Mutations in a minibinder against a protein tyrosine phosphatase

Target, a protein tyrosine phosphatase: MFIKTTFRHVLFSLAVFSGTSAISTAASAADTNKAEPEVIFICTGNTGRSPMAEALAKQLVQKNNWNIDVESRGVNVDPKEITPEKGTETLLKQRGIDISDHRAQSLTEQDITKADYLLTMTESHKEKVLKRFPQSAGKVFTLAEFAKNENKDLDDPWGKPMPAYQKVADQLDTYLPLALEKIATAKPTK

Starting minibinder: ELEFDLEEAERRIEKDDGVEVFRAKNGKYLVRAFIFKSKNSGRYRVVIVLEDKETGKTAWLKAYFDTLEEALQFALEFYEAFLALQ

Computed backbone of the complex, before any changes:
Amino acid sequence: MFIKTTFRHVLFSLAVFSGTSAISTAASAADTNKAEPEVIFICTGNTGRSPMAEALAKQLVQKNNWNIDVESRGVNVDPKEITPEKGTETLLKQRGIDISDHRAQSLTEQDITKADYLLTMTESHKEKVLKRFPQSAGKVFTLAEFAKNENKDLDDPWGKPMPAYQKVADQLDTYLPLALEKIATAKPTK
Amino acid sequence: ELEFDLEEAERRIEKDDGVEVFRAKNGKYLVRAFIFKSKNSGRYRVVIVLEDKETGKTAWLKAYFDTLEEALQFALEFYEAFLALQ
Repeated sequence: MFIKTTFRHVLFSLAVFSGTSAISTAASAADTNKAEPEVIFICTGNTGRSPMAEALAKQLVQKNNWNIDVESRGVNVDPKEITPEKGTETLLKQRGIDISDHRAQSLTEQDITKADYLLTMTESHKEKVLKRFPQSAGKVFTLAEFAKNENKDLDDPWGKPMPAYQKVADQLDTYLPLALEKIATAKPTK
Repeated sequence: ELEFDLEEAERRIEKDDGVEVFRAKNGKYLVRAFIFKSKNSGRYRVVIVLEDKETGKTAWLKAYFDTLEEALQFALEFYEAFLALQ
């Protein structure tokens, strides 16, 4: 129902703009070859889990030569703590990735508009995004749900030793390739 | 007729990661148009958000362009077509 209503209104607007048959043909040819999806990873503070996800995802995107824009945000950024967590920085340095220039950014309404996919580290993050931005329904998923249809959180490593950060990285190594391949091979959304 | 300064759009995209080109309404719908620049390719994405005022349901239209000028032209032409519907 929602999809049919949305699809028909979009097509109607396009048809009015340039004519029905011309719009259908042009939209099919242009959209498929030029699409570049935007994915935003989301945690609480944007200093630990989601910057790690962003960095590792960018590495995979580059390795696989995918056309995916990758960013990260926090749902509750502390303005006094906006630099990367040491554990995340250390883990990523071990993988040849330097994120010392990363600064935490809050999730905004403009980000909801920009993103094709909002991938949260936990179910609690997903619930907060949906509550604050109801229009994100249909774009917001937990990473585990999106990648493998699993009900599993990536636990907060903050204040814990390096094994906790390694556990998060191991989970990301499992989920990110699956999530990114799904995004890379999906038909463009309208 | 709505116009949007190309240099202002570029500055806003560079500073704020995007720009809202227009918003408009008719008796049933709200429409907003945005331009974002891809950090991966440097290409431009136009996002049109159409909201049904009664139900709050939202439709998303996306189009991709190699230049900001093409993206802006598309958004402004959409604006004019939307207003003509009244």

All structures and binding outcomes here are predictions from modeled interfaces, and none has been measured.

1. The binder mutations Asp16Asn, in the first helix, and Val47Ala, in the third strand, are predicted to weaken binding. Asn16 keeps the backbone hydrogen bond to target Gln110, but the smaller Ala47 hardly reaches target Thr113, which valine packs against. That lost packing is a plausible cause, and the starting sequence remains the working design.

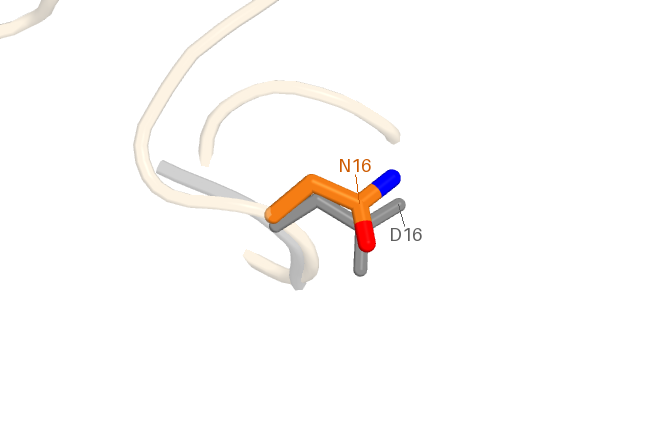
Asp16Asn, with no target residue near enough to draw; close-ups show old side chains in gray, new ones in orange and target residues in blue. The close-ups each come from a single predicted structure, whose polar contacts are dashed; some don't hold up in repeat predictions, and the text doesn't count them.

2. With Ser41His, Val47Thr and Lys62Ile, computed binding goes down sharply. His41, in a loop, still hydrogen-bonds to target Glu36. However, the more polar Thr47 only grazes target Thr113, and Ile62, in the fourth strand, cannot form lysine's salt bridge to target Asp116. Binder Ser38 and Arg45 also lose their bonds to target Asp69, so several losses may contribute.

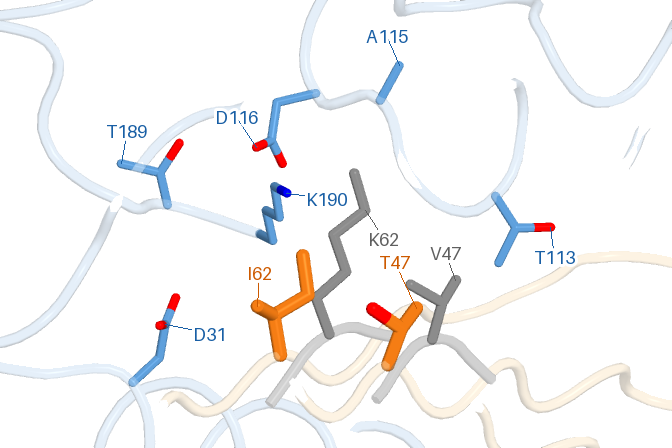
Lys62Ile and Val47Thr with target Thr113, Ala115 and Asp116.

3. The variant carrying Gly18Lys, Phe34Tyr and Val49Lys is expected to be a much weaker binder. Lys18, in a loop, settles against target Gln110, Tyr34 preserves the second strand's packing on target Thr113, and Lys49 finds no stable partner. The binder shifts, breaking the bonds from its Asp16 to target Gln110 and its Asp17 to target Lys114. A long side chain may not fit where glycine sits.

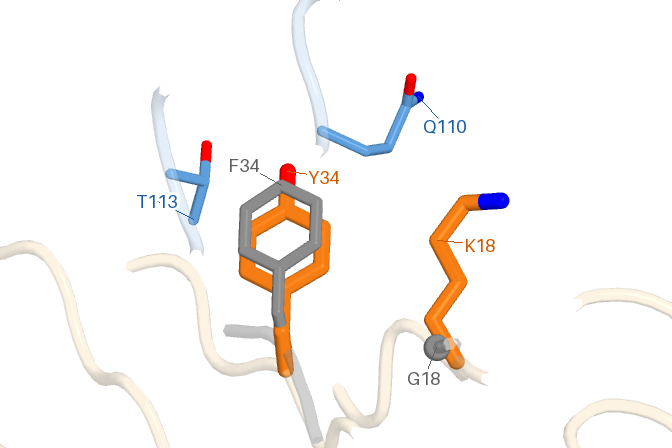
Phe34Tyr and Gly18Lys with target Gln110 and Thr113.

4. Gly18Glu and Tyr64Leu together are expected to reduce affinity greatly. Glu18 also rests on target Gln110, and the same bonds from binder Asp16 and Asp17 disappear. Since opposite charges accompany the same disruption, bulk or lost glycine flexibility is the likelier problem. In the fourth strand, Leu64 gives up tyrosine's packing on target Lys34 and Ala35, touching Asn33 and Glu36 instead, which may add to the cost.

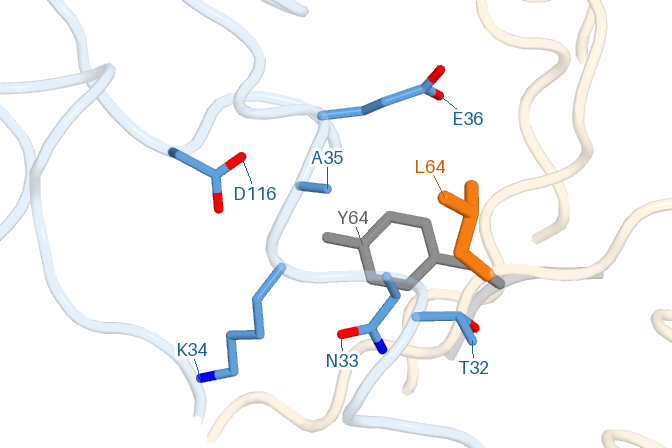
Tyr64Leu with target Asn33, Lys34, Ala35 and Glu36.

5. Ser38Ala with Thr58Asp is predicted to bind worse. At the end of the second strand, alanine trades serine's hydrogen bonds to target Glu36 and Asp69 for simple packing on Glu36. Position 58, in the fourth strand, has no lasting target contact either way, but the binder moves and its Trp60 leaves target Gln135. The contacts do not show which mutation is responsible.

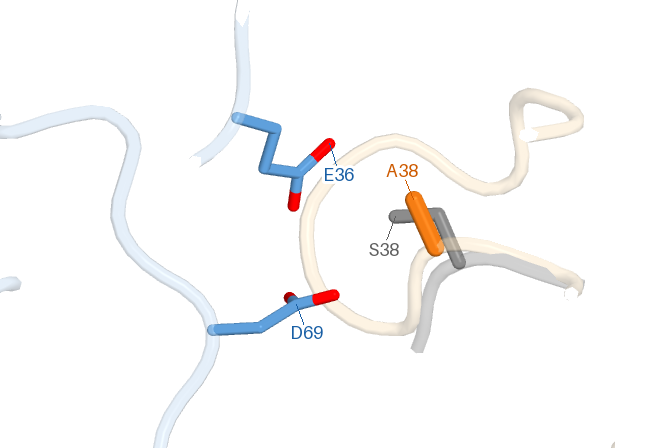
Ser38Ala with target Glu36 and Asp69.

6. Trp60Phe and Glu77Asp are expected to enhance affinity. Phe60, in the fourth strand, keeps tryptophan's packing on target Gln135 and Lys139 but loses Thr113. In the second helix, Glu77 has no stable partner, whereas the shorter Asp77 hydrogen-bonds to target Thr6 and packs against His9 and Val10. The binder's N-terminus also gains contacts with the target's N-terminus. This added surface may explain the result, and both mutations enter the working design.

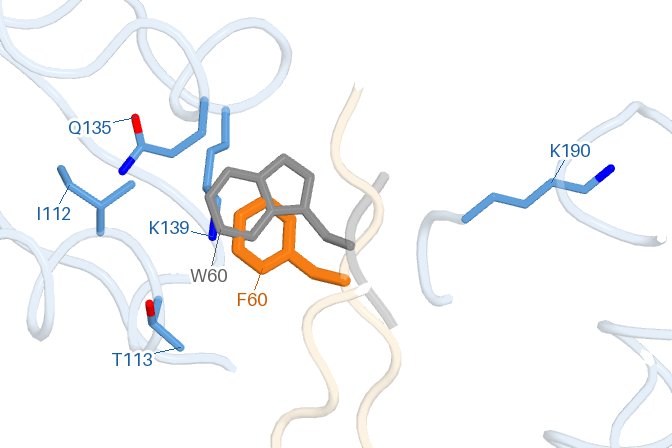
Trp60Phe with target Thr113, Gln135 and Lys139.

7. Phe4Val with Leu72Ile is predicted to be neutral. Val4, in the N-terminal loop, retains a bond to target Ile3 that uses only backbone atoms. Ile72, in the second helix, packs on Ile3 as leucine does, consistent with a tolerant hydrophobic contact. The working design is unchanged.

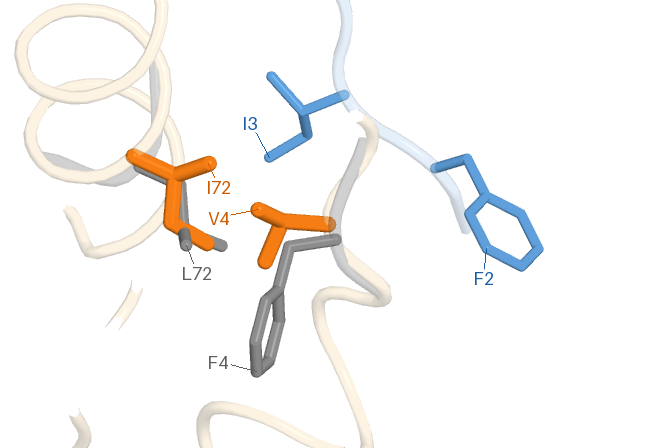
Phe4Val and Leu72Ile with target Phe2 and Ile3.

8. Computed binding holds steady with Ser38Leu and Leu85Met. Leu38 packs on target Glu36 and, like alanine, lacks serine's hydrogen bonds, so those bonds appear dispensable here. Near the end of the second helix, Met85 exchanges leucine's contact with target Leu14 for another hydrophobic one with Phe17. Neither mutation is kept.

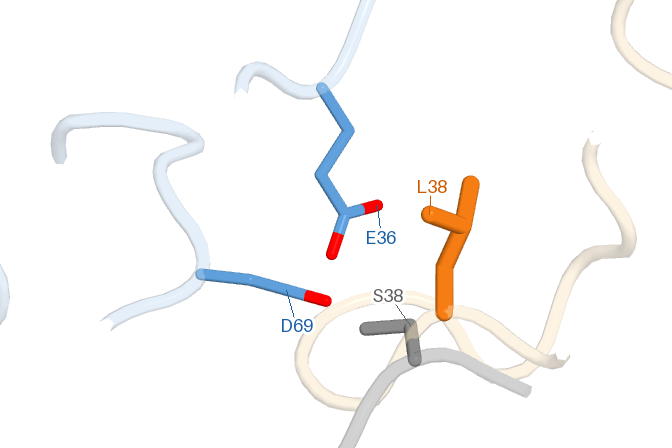
Ser38Leu with target Glu36 and Asp69.

9. The Glu1Asn and Arg32Tyr variant is predicted to bind about as well as the working design. The terminal Asn1 loses glutamate's packing on target Lys4, and Tyr32, in the second strand, gives up arginine's salt bridge to target Glu109. Neither contact seems essential, and the variant is set aside.

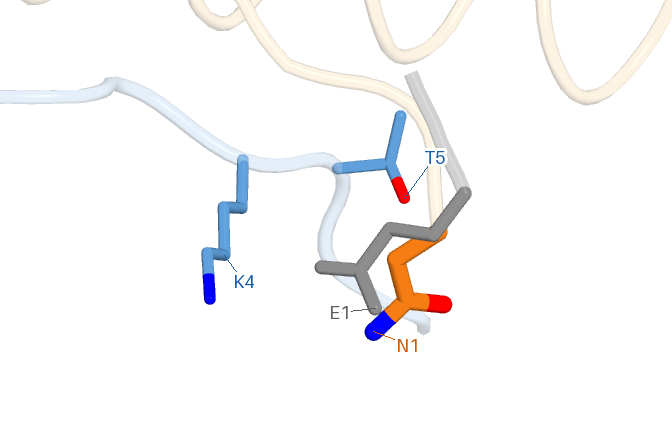
Glu1Asn with target Lys4 and Thr5.

10. Lys28Glu, Arg45Lys and Leu50Ile leave predicted affinity essentially unchanged. Loop position 28 stays clear of the target. In the third strand, Lys45 replaces arginine's salt bridges to target Glu38 and Asp69 with one to Asp116, and Ile50 loses contact with target Phe17. The binder shifts, and the alternative charge pair may offset some losses. None of these mutations is adopted.

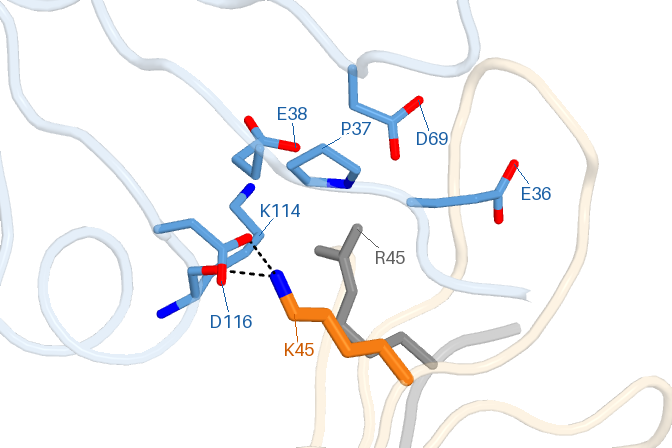
Arg45Lys with target Glu38, Asp69, Lys114 and Asp116.

11. Ser38Lys combined with Asn40Ile is predicted to be beneficial. Where serine offers only hydrogen bonds, Lys38 forms salt bridges with target Glu38 and Asp69 and bonds to the backbone of Glu36. In the adjoining loop, Ile40 drops asparagine's hydrogen bond to target Glu36 but packs on Asn67 and keeps the backbone bond to Asp69. A long, positive side chain plausibly suits this acidic patch, although its effect is not isolated. Both mutations join the working design.

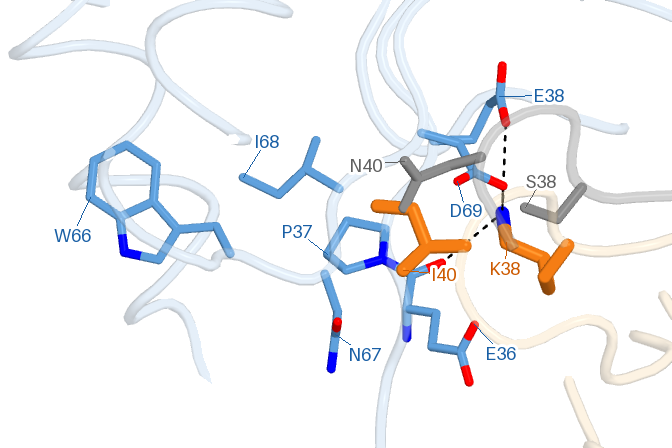
Asn40Ile and Ser38Lys with target Glu36, Glu38, Asn67 and Asp69.

12. Leu2Ala and Phe4Tyr make little difference to computed binding. Ala2 loses leucine's marginal contact with target Lys4 and Thr5, and Tyr4 loses the backbone bond to target Ile3. Binder Phe74 meanwhile gains packing on target His9 and Phe12, which may compensate. The working design stands.

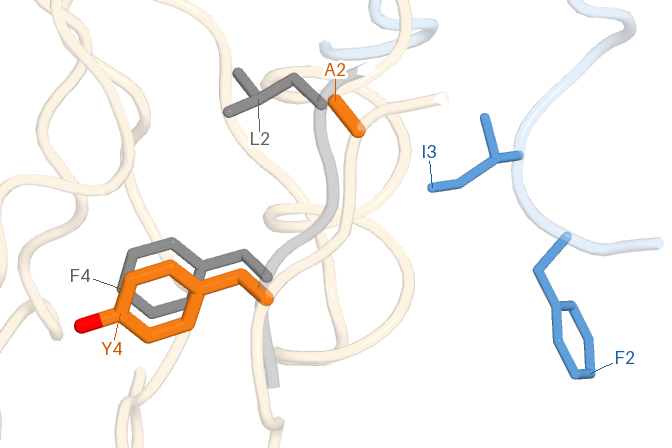
Phe4Tyr and Leu2Ala with target Phe2 and Ile3.

13. With Ile48Arg, Leu50Ile and Ala59Val, computed binding goes up. None of the original strand residues holds a steady target contact. Afterward, Arg48 merely brushes target Phe12, Ile50 brushes target Val16, and Val59 still has no partner. Binder Val31 gains packing on target Phe17, hinting at an indirect adjustment, but the contacts do not clearly explain the gain. All three mutations are carried forward.

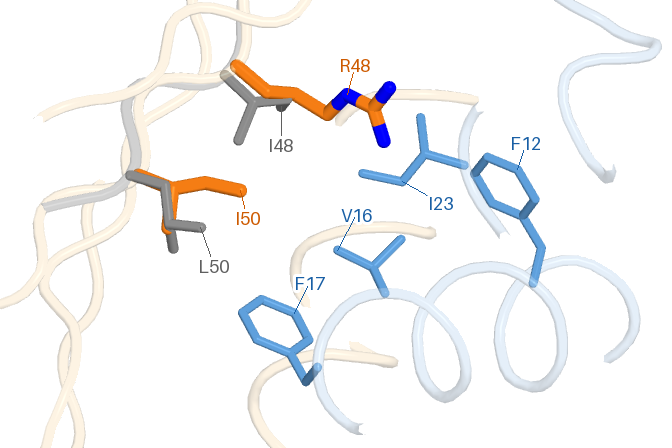
Leu50Ile and Ile48Arg with target Phe12, Val16 and Phe17.

14. Glu69Phe and Ala81Asn, both in the second helix, are predicted to be neutral. Phe69 packs on target Met1 and Ile3 as glutamate does, while the larger, polar Asn81 loses most of alanine's contact with target Val10 and Ser13. The aromatic ring may make up for this by better suiting its hydrophobic neighbors. Neither is retained.

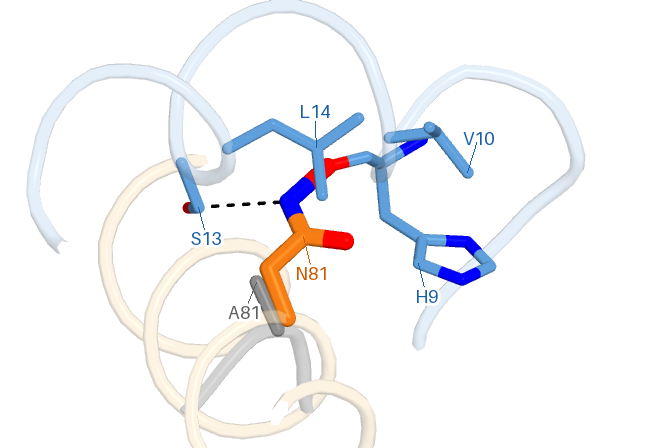
Ala81Asn with target His9, Val10, Ser13 and Leu14.

15. The variant with Glu1Ile, Val47Arg and Thr58Ser is expected to be a weaker binder. Position 1 remains marginal, and Ser58 loses most of the packing that threonine now makes on target Gln135. Arg47 still touches target Thr113 and gains a salt bridge to Asp116, but it approaches the like-charged target Lys139, and binder Lys62 loses its own bridge to Asp116. Arginine may therefore displace an existing interaction while adding repulsion.

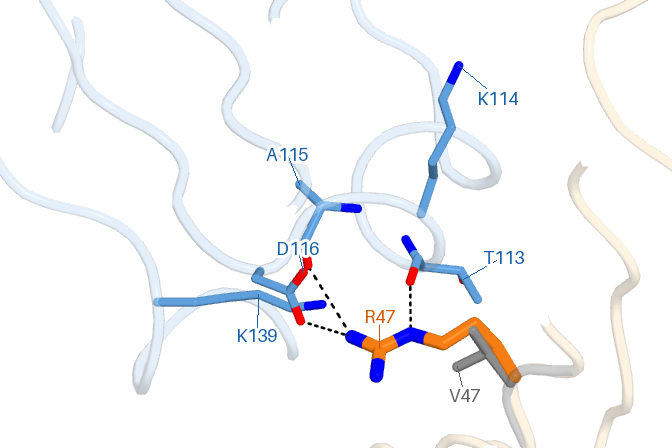
Val47Arg with target Thr113, Asp116 and Lys139.

16. Glu3Asn with Arg45Lys is predicted to be deleterious. Lys45 reproduces arginine's current bonds to target Lys114 and Asp116. The uncharged Asn3 loses glutamate's salt bridge to target Lys4, and binder Asp5 and Leu6 lose contacts with target Phe2 and Met1. Because Arg45Lys appears earlier in a neutral variant, a loosened N-terminal loop is the likelier cause.

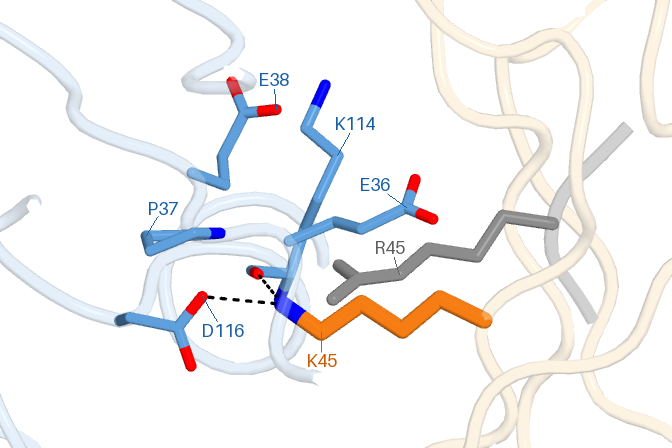
Arg45Lys with target Glu38, Lys114 and Asp116.

17. Leu6Gln and Phe36Tyr are expected to reduce affinity. In the first helix, Gln6 keeps the backbone bond to target Met1 but loses leucine's hydrophobic packing on it. In the second strand, Tyr36 stays on target Thr113 and Lys114 but leaves Gln110, as do binder Asp16 and Phe34. Added polarity may be unwelcome at either site.

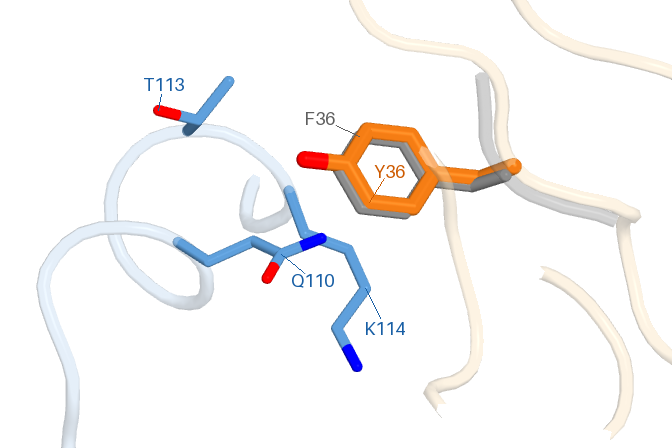
Phe36Tyr with target Gln110, Thr113 and Lys114.

The best design is variant 13, which is predicted to bind far better than the starting sequence and has a confidently modeled interface. It carries Ser38Lys, Asn40Ile, Ile48Arg, Leu50Ile, Ala59Val, Trp60Phe and Glu77Asp.

Final minibinder: ELEFDLEEAERRIEKDDGVEVFRAKNGKYLVRAFIFKKKISGRYRVVRVIEDKETGKTVFLKAYFDTLEEALQFALDFYEAFLALQ

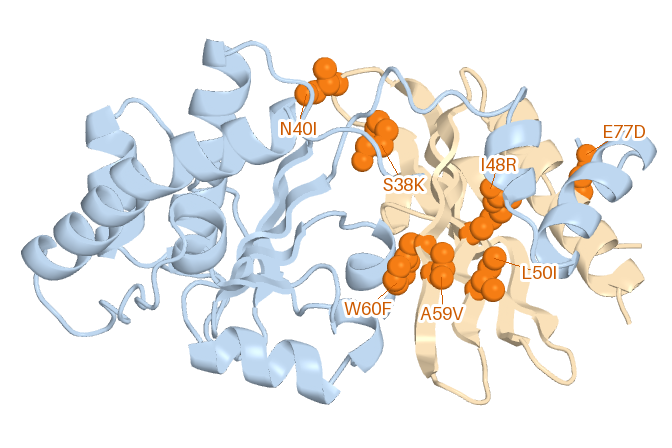
The final complex, with the target in pale blue, the binder in pale orange and side chains that differ from the start as orange spheres.

The predictions favor a nonpolar strand surface, with binder Phe34, Phe36, Val47 and Phe60 covering target Thr113 and its surroundings, and binder Tyr64 against target Ala35 and Glu36. They also favor positive side chains facing the target's acidic residues: binder Lys38 at Glu38 and Asp69, Lys39 at Glu71, and Arg45 and Lys62 at Asp116. Binder Ile40 adds packing on target Asn67.

Along the target's N-terminal segment, the favored binder has Glu3 paired with target Lys4, a hydrophobic Leu6 on target Met1, and a short, hydrogen-bonding Asp77 at target Thr6 and His9. Binder Phe78, Phe82 and Leu85 supply hydrophobic cover for target Phe17.

The predictions argue against long side chains at binder Gly18, against shrinking Val47 or making it polar or charged, and against losing the salt bridge from Lys62. Since every variant combines mutations, these preferences for individual positions remain inferences.